# Residue replacements in a minibinder against a Paenibacillus flavoprotein domain-containing protein

The target is a flavoprotein domain-containing protein from Paenibacillus.

Target sequence: MSRAYNKIVIGITGTIGALNVHNYIFALKGRFQCQLDIVVTDNAKQFVSTLALANLCDHVYDDLFTKNLKAPHVNAVQDADIFLILPASADFLAKMAHGMADDLLSCCVLNYANPIYIAPNMNNSMWNQPSVQRNVEILKKDGHLFVNVQAEGYKASSGTYTSSDAALPQPEELIQLILHEESRMNEPAYEYNN

Starting binder sequence: SAAEETALRALKQVNEELDQKILQLQQGVRRMKEKKKEDGDEDGELSEEEKREVRKAIIRTFLGFSMNVQQILSRYAAAAAAEEEEEARRR

Computed backbone of the complex, before any changes:
């Protein structure tokens, strides 16, 4: 029996991968027929237009828009079936790993009780830094789920050569990774008669 | 680097063009709603067919944006690869 997914929240941080976030919004809303809300960091605004994205989403949250709202970090992720950080910058991974709450999205992370899906996006020089890998390990120990793919060689979908261990999955690939993890987490454990 | 700055400037311009196209669509929707009120429709709401056409226009606008972004990123990747090869030869 498949689980119903009524609300999905995407946290959007400031990397070049944010330029494609609308394709993930299309795919997620098409697959799940859900309410889809976004939380956009100030750094993400260098890459995306919240004006344009508001036409694809049910709600848009950012630090400027929500400055005078009561408890926006609670409301944004309240009842979210899936909370996904896509793309997740190295800077935001560090904030998550160390419990920082200096912007709306980091406050949302601290107020969400379930595992968060994390799609890191950065070049290999950054990804391979010991400090980044320590933060990744902390987040995995906290129960969060990394959905980055290892892309090697020629990437047929873009027609370009890419080599990255922290690449965003394609939108359909992301959906399959999420469904796999949701199925795994919701499977009953085998129990012999105790 | 010069390649990175060129790509970021191009991406900013493509984002500004996306904003302008979305604003034009929003203004068009506003005029449609105003005309419905002038014609006696108190709600001024778009029909379901009109809503579908607006969604299609928004999707087409984002598809054009995606193509422009992909083109810019492809040129940046090629420029970055060329710079890497040039550095390797200069030893």
């Amino acid at each position: 029996m498949s689980r119903a997914y009524n609300k999905i929240v995407i946290g959007i941080t400031g990397t070049i991968g944010a330029l494609n976030v609308h394709n993930y919004i299309f795919a997620l809303k098409g697959r799940f027929q859900c309410q889809l809300d976004i939380v956009v960091t100030d750094n993400a605004k260098q890459f995306v237009s919240t004006l344009a994205l508001a036409n694809l989403c049910d709600h848009v949250y950012d630090d400027l828009f929500t400055k005078n709202l009561k408890a926006p970090h609670v409301n944004a992720v309240q009842d979210a079936d899936i909370f996904l950080i896509l793309p997740a910058s190295a800077d935001f991974l560090a904030k998550m790993a160390h419990g920082m709450a200096d912007d709306l999205l980091s406050c949302c992370v601290l107020n969400y009780a379930n595992p968060i899906y994390i799609a890191p996006n950065m070049n290999n020089s950054m990804w391979n830094q010991p400090s980044v890998q320590r933060n990744v390990e902390i987040l995995k120990k906290d129960g969060h789920l990394f959905v980055n793919v290892q892309a090697e060689g020629y990437k047929a979908s873009s027609g370009t050569y890419t080599s990255s261990d922290a690449a965003l999955p394609q939108p359909e690939e992301l959906i399959q990774l999420i469904l796999h993890e949701e199925s795994r987490m919701n499977e009953p454990a085998y129990e012999y008669n105790n | 680097s010069a390649a990175e700055e060129t790509a970021l400037r191009a991406l900013k311009q493509v984002n500004e063009e996306l904003d302008q196209k979305i604003l034009q669509l929003q203004q068009g929707v506003r005029r449609m709603k105003e005309k419905k009120k002038e014609d006696g429709d108190e709600d001024g709401e778009l029909s379901e067919e009109e809503k579908r056409e607006v969604r299609k226009a928004i999707i087409r606008t984002f598809l054009g944006f995606s193509m422009n972004v992909q083109q810019i990123l492809s040129r940046y990747a090629a420029a970055a690869a060329a710079e890497e090869e040039e550095e390797a030869r200069r030893r």

All structures and binding effects described here come from computer modelling, and none has been measured.

Variant 1. K12I replaces a lysine in the binder's first helix that has no lasting contact with the target. Adding K12I is predicted to make binding far weaker, so the starting design remains the incumbent, the best design so far. The isoleucine finds no partner on the target either, and the contacts do not explain so large a loss.

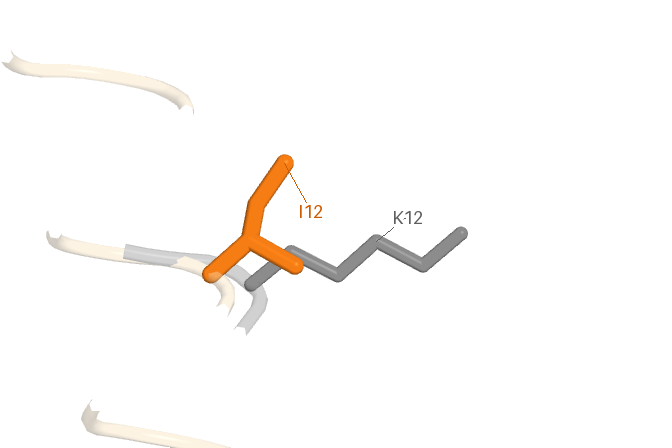
K12I, with no target residue near enough to draw; close-ups show the old side chain in gray, the new one in orange and any target residues in blue. Here and below, any dashes link polar atoms that lie close in one sampled model; the discussion ignores those that don't recur across predictions.

Variant 2. F62L shrinks a phenylalanine in the binder's second helix that rests against target H22, F26, A52, L53 and L56. The F62L variant is one to drop, as it is predicted to bind far worse. It cannot be placed reliably on the target, so its contacts are unknown. Leucine is still hydrophobic, but probably cannot cover this wide patch as a flat aromatic ring does.

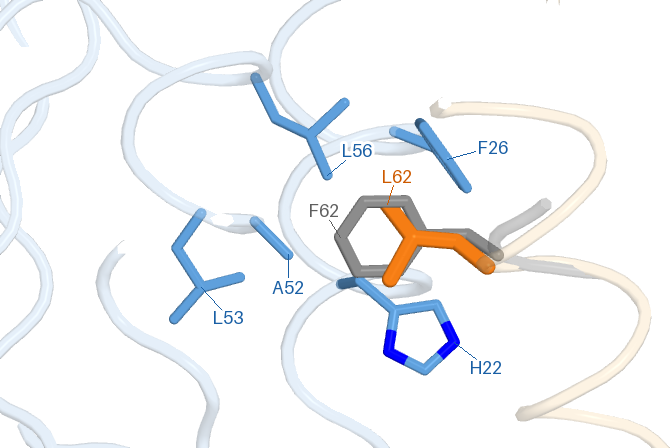
F62L with target H22, F26, A52, L53 and L56.

Variant 3. T6E puts a negative charge near the start of the binder's first helix, where threonine makes no consistent target contact. The predicted affinity with T6E roughly equals that of the incumbent, which stays. The glutamate also leaves the target alone, which may be why it makes so little difference.

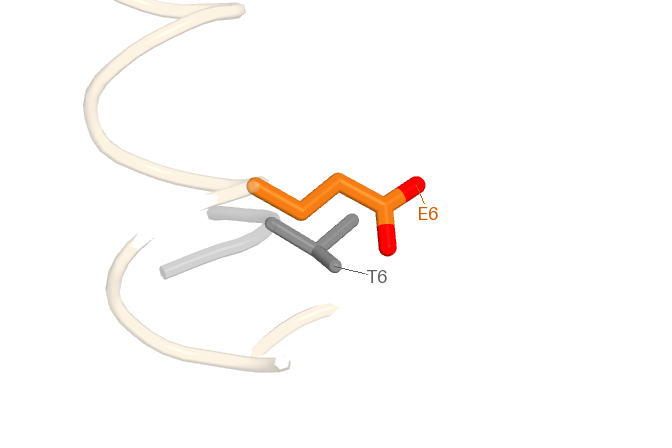
T6E, with no target residue close enough to show.

Variant 4. I22E+E48P changes both binder helices: I22 in the first leans on target A52, while E48 in the second has no regular target partner. With these replacements, the binder is expected to hold the target much more loosely, and neither is kept. No dependable bound arrangement emerges. A charge at a nonpolar contact could be costly, as could a helix-disrupting proline, but this variant cannot separate the two.

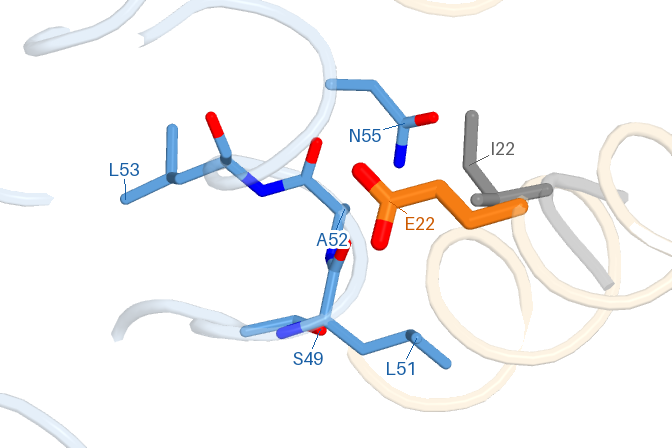
I22E, with the variant laid onto the earlier design's pose, beside target S49, L51, A52, L53 and N55.

Variant 5. L11Q+I58Y replaces binder L11, which touches target L19 from the first helix, and binder I58, which touches target N55 from the second. Adding the pair is predicted to make binding tighter, and both replacements carry forward in the new incumbent. Binder Q11 still lies against target L19, while binder Y58 only grazes target N55. The binder also shifts on the target, bringing its L8, N15 and I22 against target F47, S49 and L51, respectively. In exchange, binder I59 leaves target F26, and binder F62 leaves target H22 and L53. The gain may come from this closer seating of the first helix, though neither replacement can be credited alone.

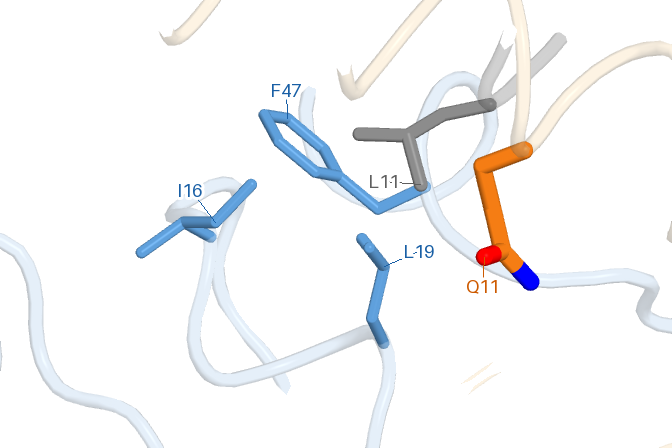
L11Q with target I16, L19 and F47.

Variant 6. L8N+Q11L replaces binder L8, now resting on target F47, and restores leucine at binder position 11, where glutamine meets target L19. This variant is dropped, with far worse predicted binding. Its position on the target is uncertain. Small, polar asparagine is plausibly a poor partner for a phenylalanine ring, but undoing L11Q may also contribute.

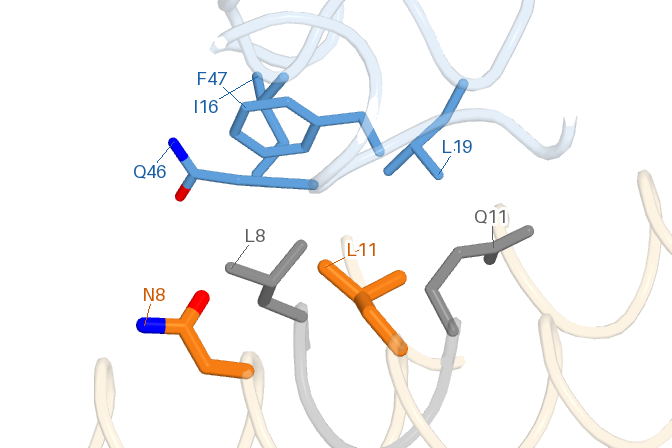
L8N+Q11L with target I16, L19, Q46 and F47.

Variant 7. S66T+L73M alters the second helix, where binder S66 hydrogen-bonds to target H22 and binder L73 now sits against target L19 and N20. The computed affinity of this pair trails the incumbent's by a wide margin. Binder T66 merely brushes target H22, binder M73 lies on target I16 and L19, and binder Q70 loses its hydrogen bond to target N20. Threonine's extra methyl group may misdirect its hydroxyl, and flexible methionine may fit differently from leucine. The lost hydrogen bonds are a likely cost, although each replacement's share is unknown.

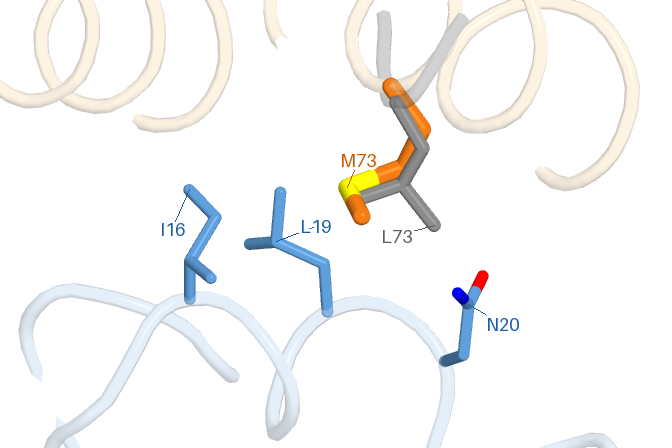
L73M with target I16, L19 and N20.

Variant 8. L73R puts arginine in place of the binder leucine that meets target L19 and N20. With L73R, the binder is predicted to grip far more loosely, so leucine stays. The modelling settles on no trustworthy complex. A long, positively charged side chain probably suits the nonpolar surface of target L19 less well than a compact, branched one.

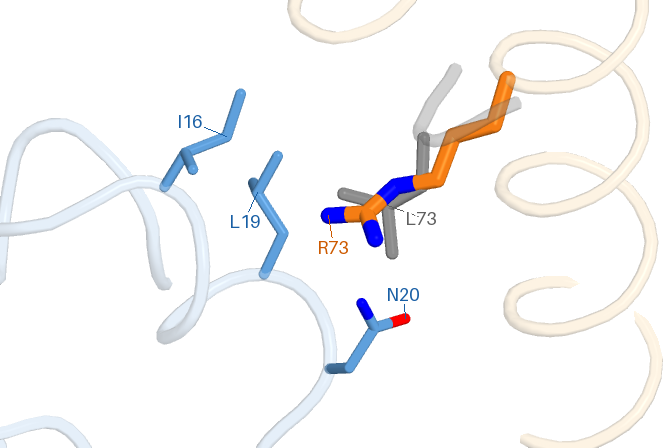
L73R with target I16, L19 and N20.

Variant 9. A7Y enlarges an alanine in the binder's first helix that just skims target I16. Adding A7Y is expected to make binding much weaker, and the incumbent stands. There is no reliable structure from which to read new contacts. One possibility is that the gap beside target I16 admits a methyl group but cannot take a tyrosine ring, since a light contact need not mean spare room.

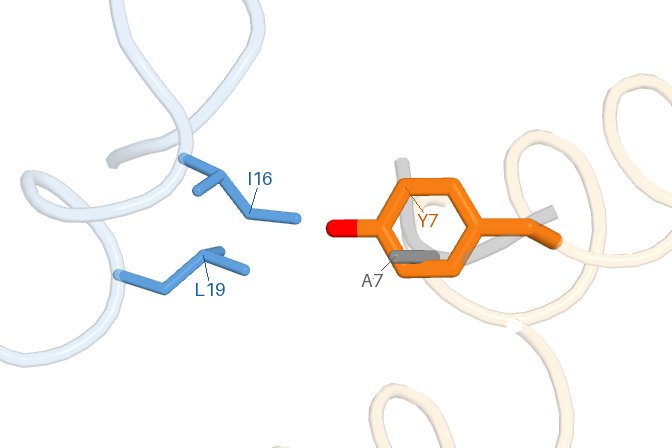
A7Y with target I16 and L19.

Variant 10. F62L+Y76A removes two rings from the binder's second helix: F62 covers target F26, A52 and L56, and Y76 covers target I16. The variant is set aside, because its modelled binding is far worse. Its placement on the target is unresolved. F62L was already damaging in the starting design and could be enough here, so the cost of Y76A itself remains unknown.

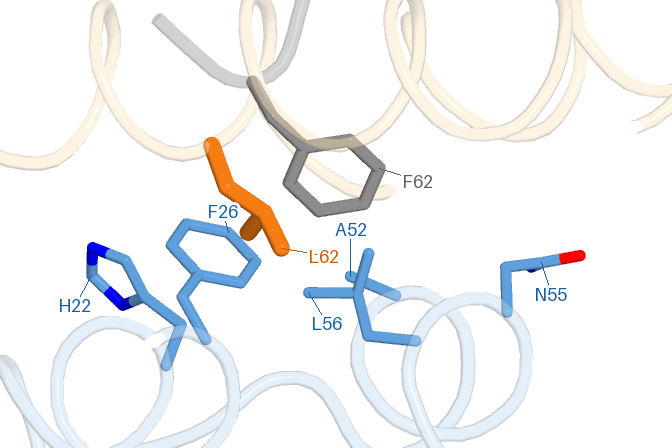
F62L with target H22, F26, A52, N55 and L56.

Variant 11. I22L+L73R replaces binder I22, which nestles against target L51 and A52, together with binder L73, the neighbour of target L19 and N20. The affinity predicted for the pair falls far below the incumbent's. No convincing bound structure results. L73R alone caused a large loss against the same incumbent, so this says little about whether binder position 22 tolerates leucine.

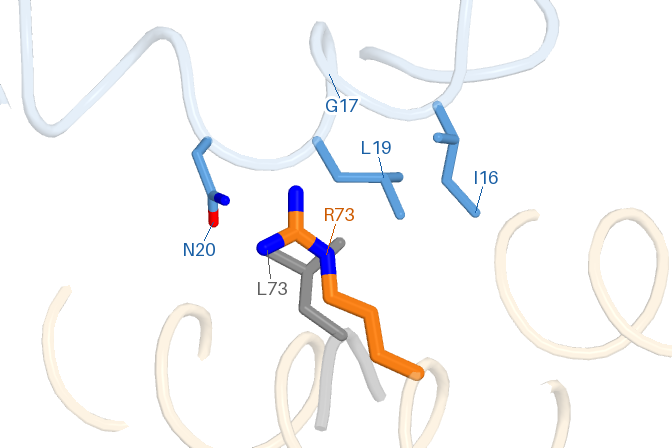
L73R with target I16, G17, L19 and N20.

Variant 12. I22E, this time alone, replaces the binder isoleucine lying against target L51 and A52. With this single replacement, the binder is computed to attach much more loosely, and isoleucine is retained. The glutamate's contacts cannot be assigned with confidence. Burying a carboxylate here would probably strip away its water without supplying a polar partner. The result also shows that I22E can do harm without the proline of variant 4.

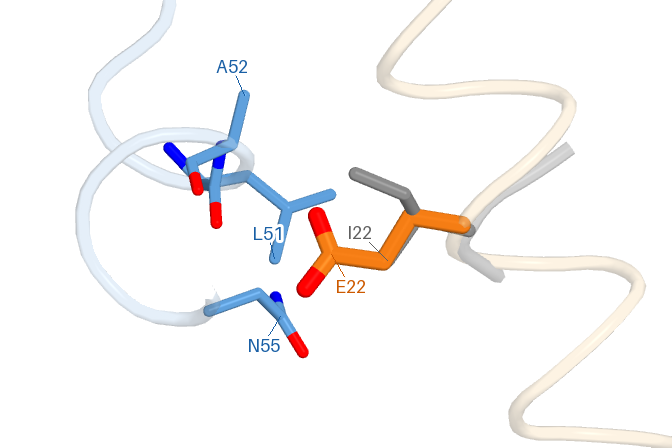
I22E, with the variant superimposed on the earlier design's pose, beside target L51, A52 and N55.

Variant 13. R55Y replaces an arginine in the binder's second helix that has no persistent target contact. Adding R55Y is predicted to make binding weaker, so it is not kept. The tyrosine does not engage the target either, but contacts change elsewhere. Binder Q26 and Y58 gain hydrogen bonds to target N55, and Y58 also presses against it. Meanwhile, binder I22 loses target L51 and binder L73 loses target N20. The new polar contacts apparently fail to repay the lost packing.

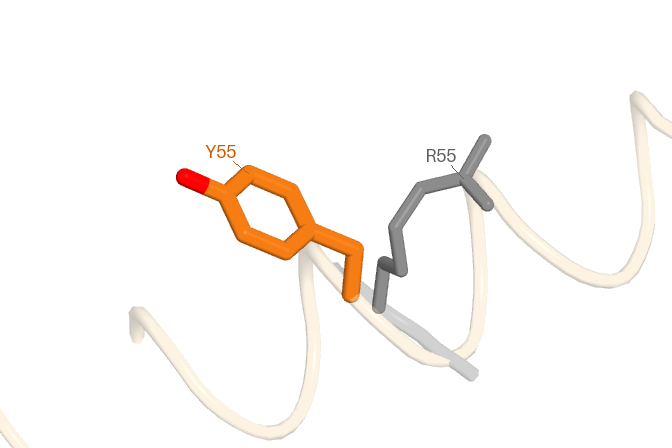
R55Y, with no target residue within drawing range.

Variant 14. L8G+F62A cuts back binder L8, which touches target F47, and binder F62, which spans target F26, A52 and L56. This variant is discarded, as it is expected to bind far worse. It has no well-defined position on the target. Both replacements remove hydrophobic surface, and glycine may also loosen the first helix. The result fits a need for bulk at both positions without isolating either.

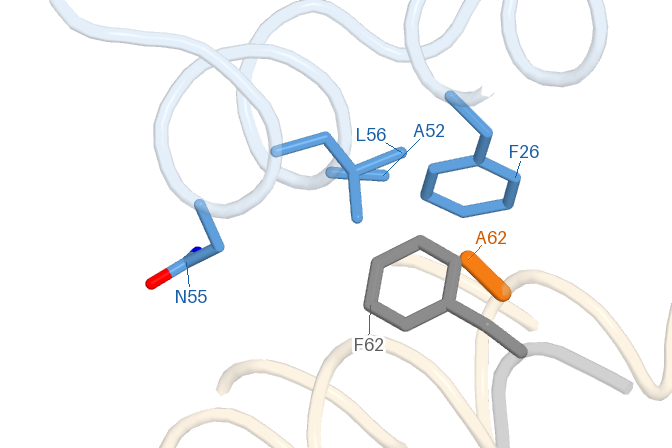
F62A with target F26, A52, N55 and L56.

Variant 15. S66D puts aspartate in place of the binder serine that hydrogen-bonds to target H22. The predicted affinity conferred by S66D exceeds that of the incumbent, and it joins L11Q+I58Y in the design carried forward. Binder D66 keeps the hydrogen bond to target H22, lies snugly against that residue and adds a hydrogen bond to target N23. Its two carboxylate oxygens probably let it accept bonds from both neighbours, where serine engaged only the histidine and threonine, in variant 7, hardly did that. Unlike binder position 22, this site offers an acid polar partners.

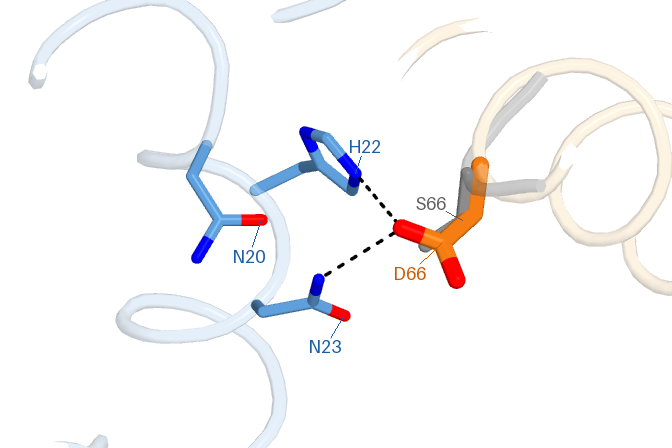
S66D with target N20, H22 and N23.

Variant 16. E16K+I22E changes the binder's first helix at E16, which has no stable target contact, and at I22, which meets target L51 and A52. With this pair, the binder is predicted to bind far more loosely than the new incumbent. Its bound arrangement is too uncertain to interpret. Given variant 12, I22E is the likely cause, and the effect of E16K alone is unknown.

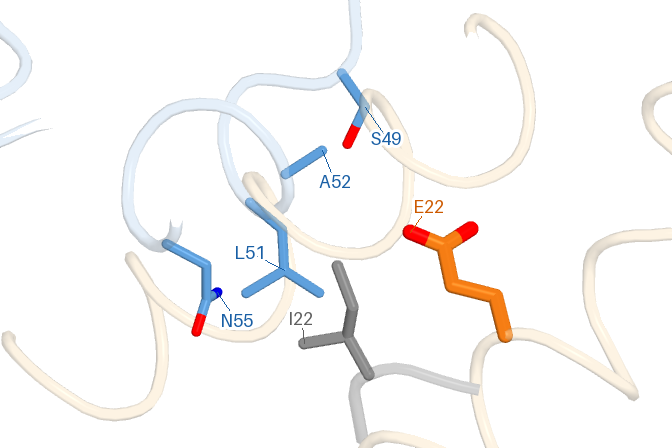
I22E, with the variant overlaid on the earlier design's pose, beside target S49, L51, A52 and N55.

Variant 17. I72M replaces an isoleucine in the binder's second helix that makes only glancing contact with target L19. Adding I72M is expected to weaken binding greatly, so isoleucine stays. The methionine has no sustained target contact, while binder L8 gains target Q46 and binder I22 loses target L51. These small changes do not readily explain the size of the loss, though the isoleucine may help position the binder's helices.

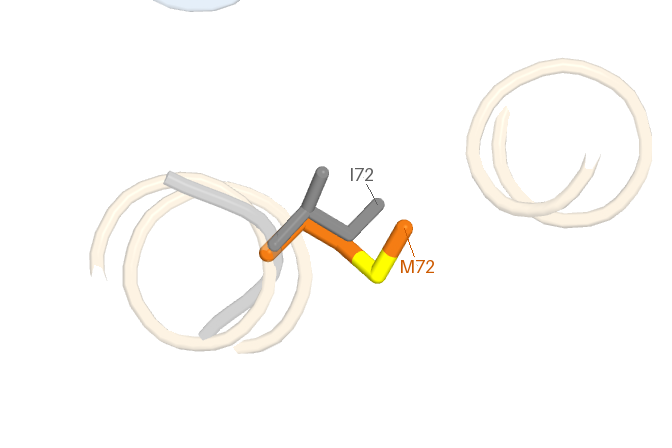
I72M, with the old binder laid onto the new pose and no target residue near enough to draw.

Variant 18. A10Q+E85A changes one residue in each binder helix, neither in regular contact with the target. The variant brings no clear gain or loss in predicted binding, and the incumbent stays. Neither new side chain engages the target, although binder F62 trades its contact with target F26 for one with target N55. The pair is probably tolerated because both positions lie outside the interface.

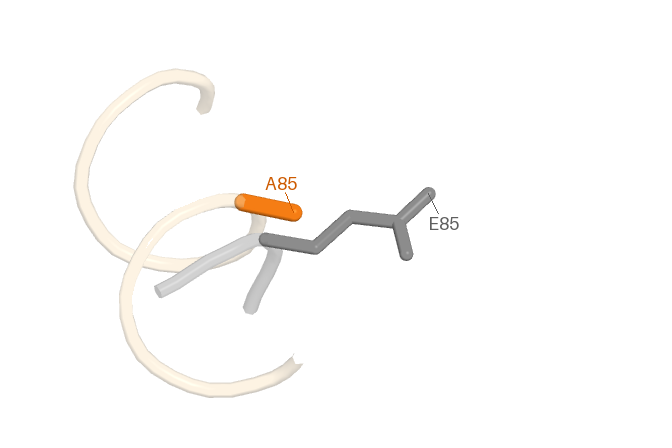
E85A, with no target residue close enough to appear.

The best design overall is L11Q+I58Y+S66D. It is predicted to bind far better than the starting design, and its interface is modelled with confidence.

Final binder sequence: SAAEETALRAQKQVNEELDQKILQLQQGVRRMKEKKKEDGDEDGELSEEEKREVRKAYIRTFLGFDMNVQQILSRYAAAAAAEEEEEARRR

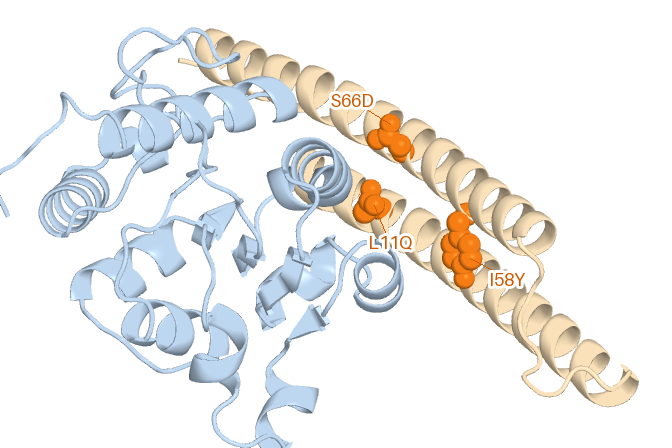
The whole final complex, with the target in pale blue, the binder in pale orange and the side chains changed by L11Q+I58Y+S66D as orange spheres.

The predictions favor a binder that covers this target's nonpolar patches with two helices and places polar groups where they find partners. On the first helix, binder L8 meets target F47, and binder L18, I22 and L23 together cover target L51 and A52. Hydrophobic side chains suit these positions, with the clearest evidence at 22. Beside them, binder N15 hydrogen-bonds to the backbone of target F47, and binder D19 to target S49, though neither is varied here. Binder Q11 and Y58 are supported only as a pair.

On the second helix, the predictions favor phenylalanine at binder position 62, over target F26, A52 and L56. They favor aspartate at 66, facing target H22 and N23, along with isoleucine at 72 and leucine at 73, near target L19. Binder F65, V69 and Y76 extend the packing across target H22, L19 and I16, and binder Q70 hydrogen-bonds to target N20.

The predictions argue against glutamate at binder position 22, arginine at 73, a smaller side chain at 62 and a bulky ring at 7. They also favor keeping binder K12 and R55, whose replacement is costly even though neither holds a direct contact with the target.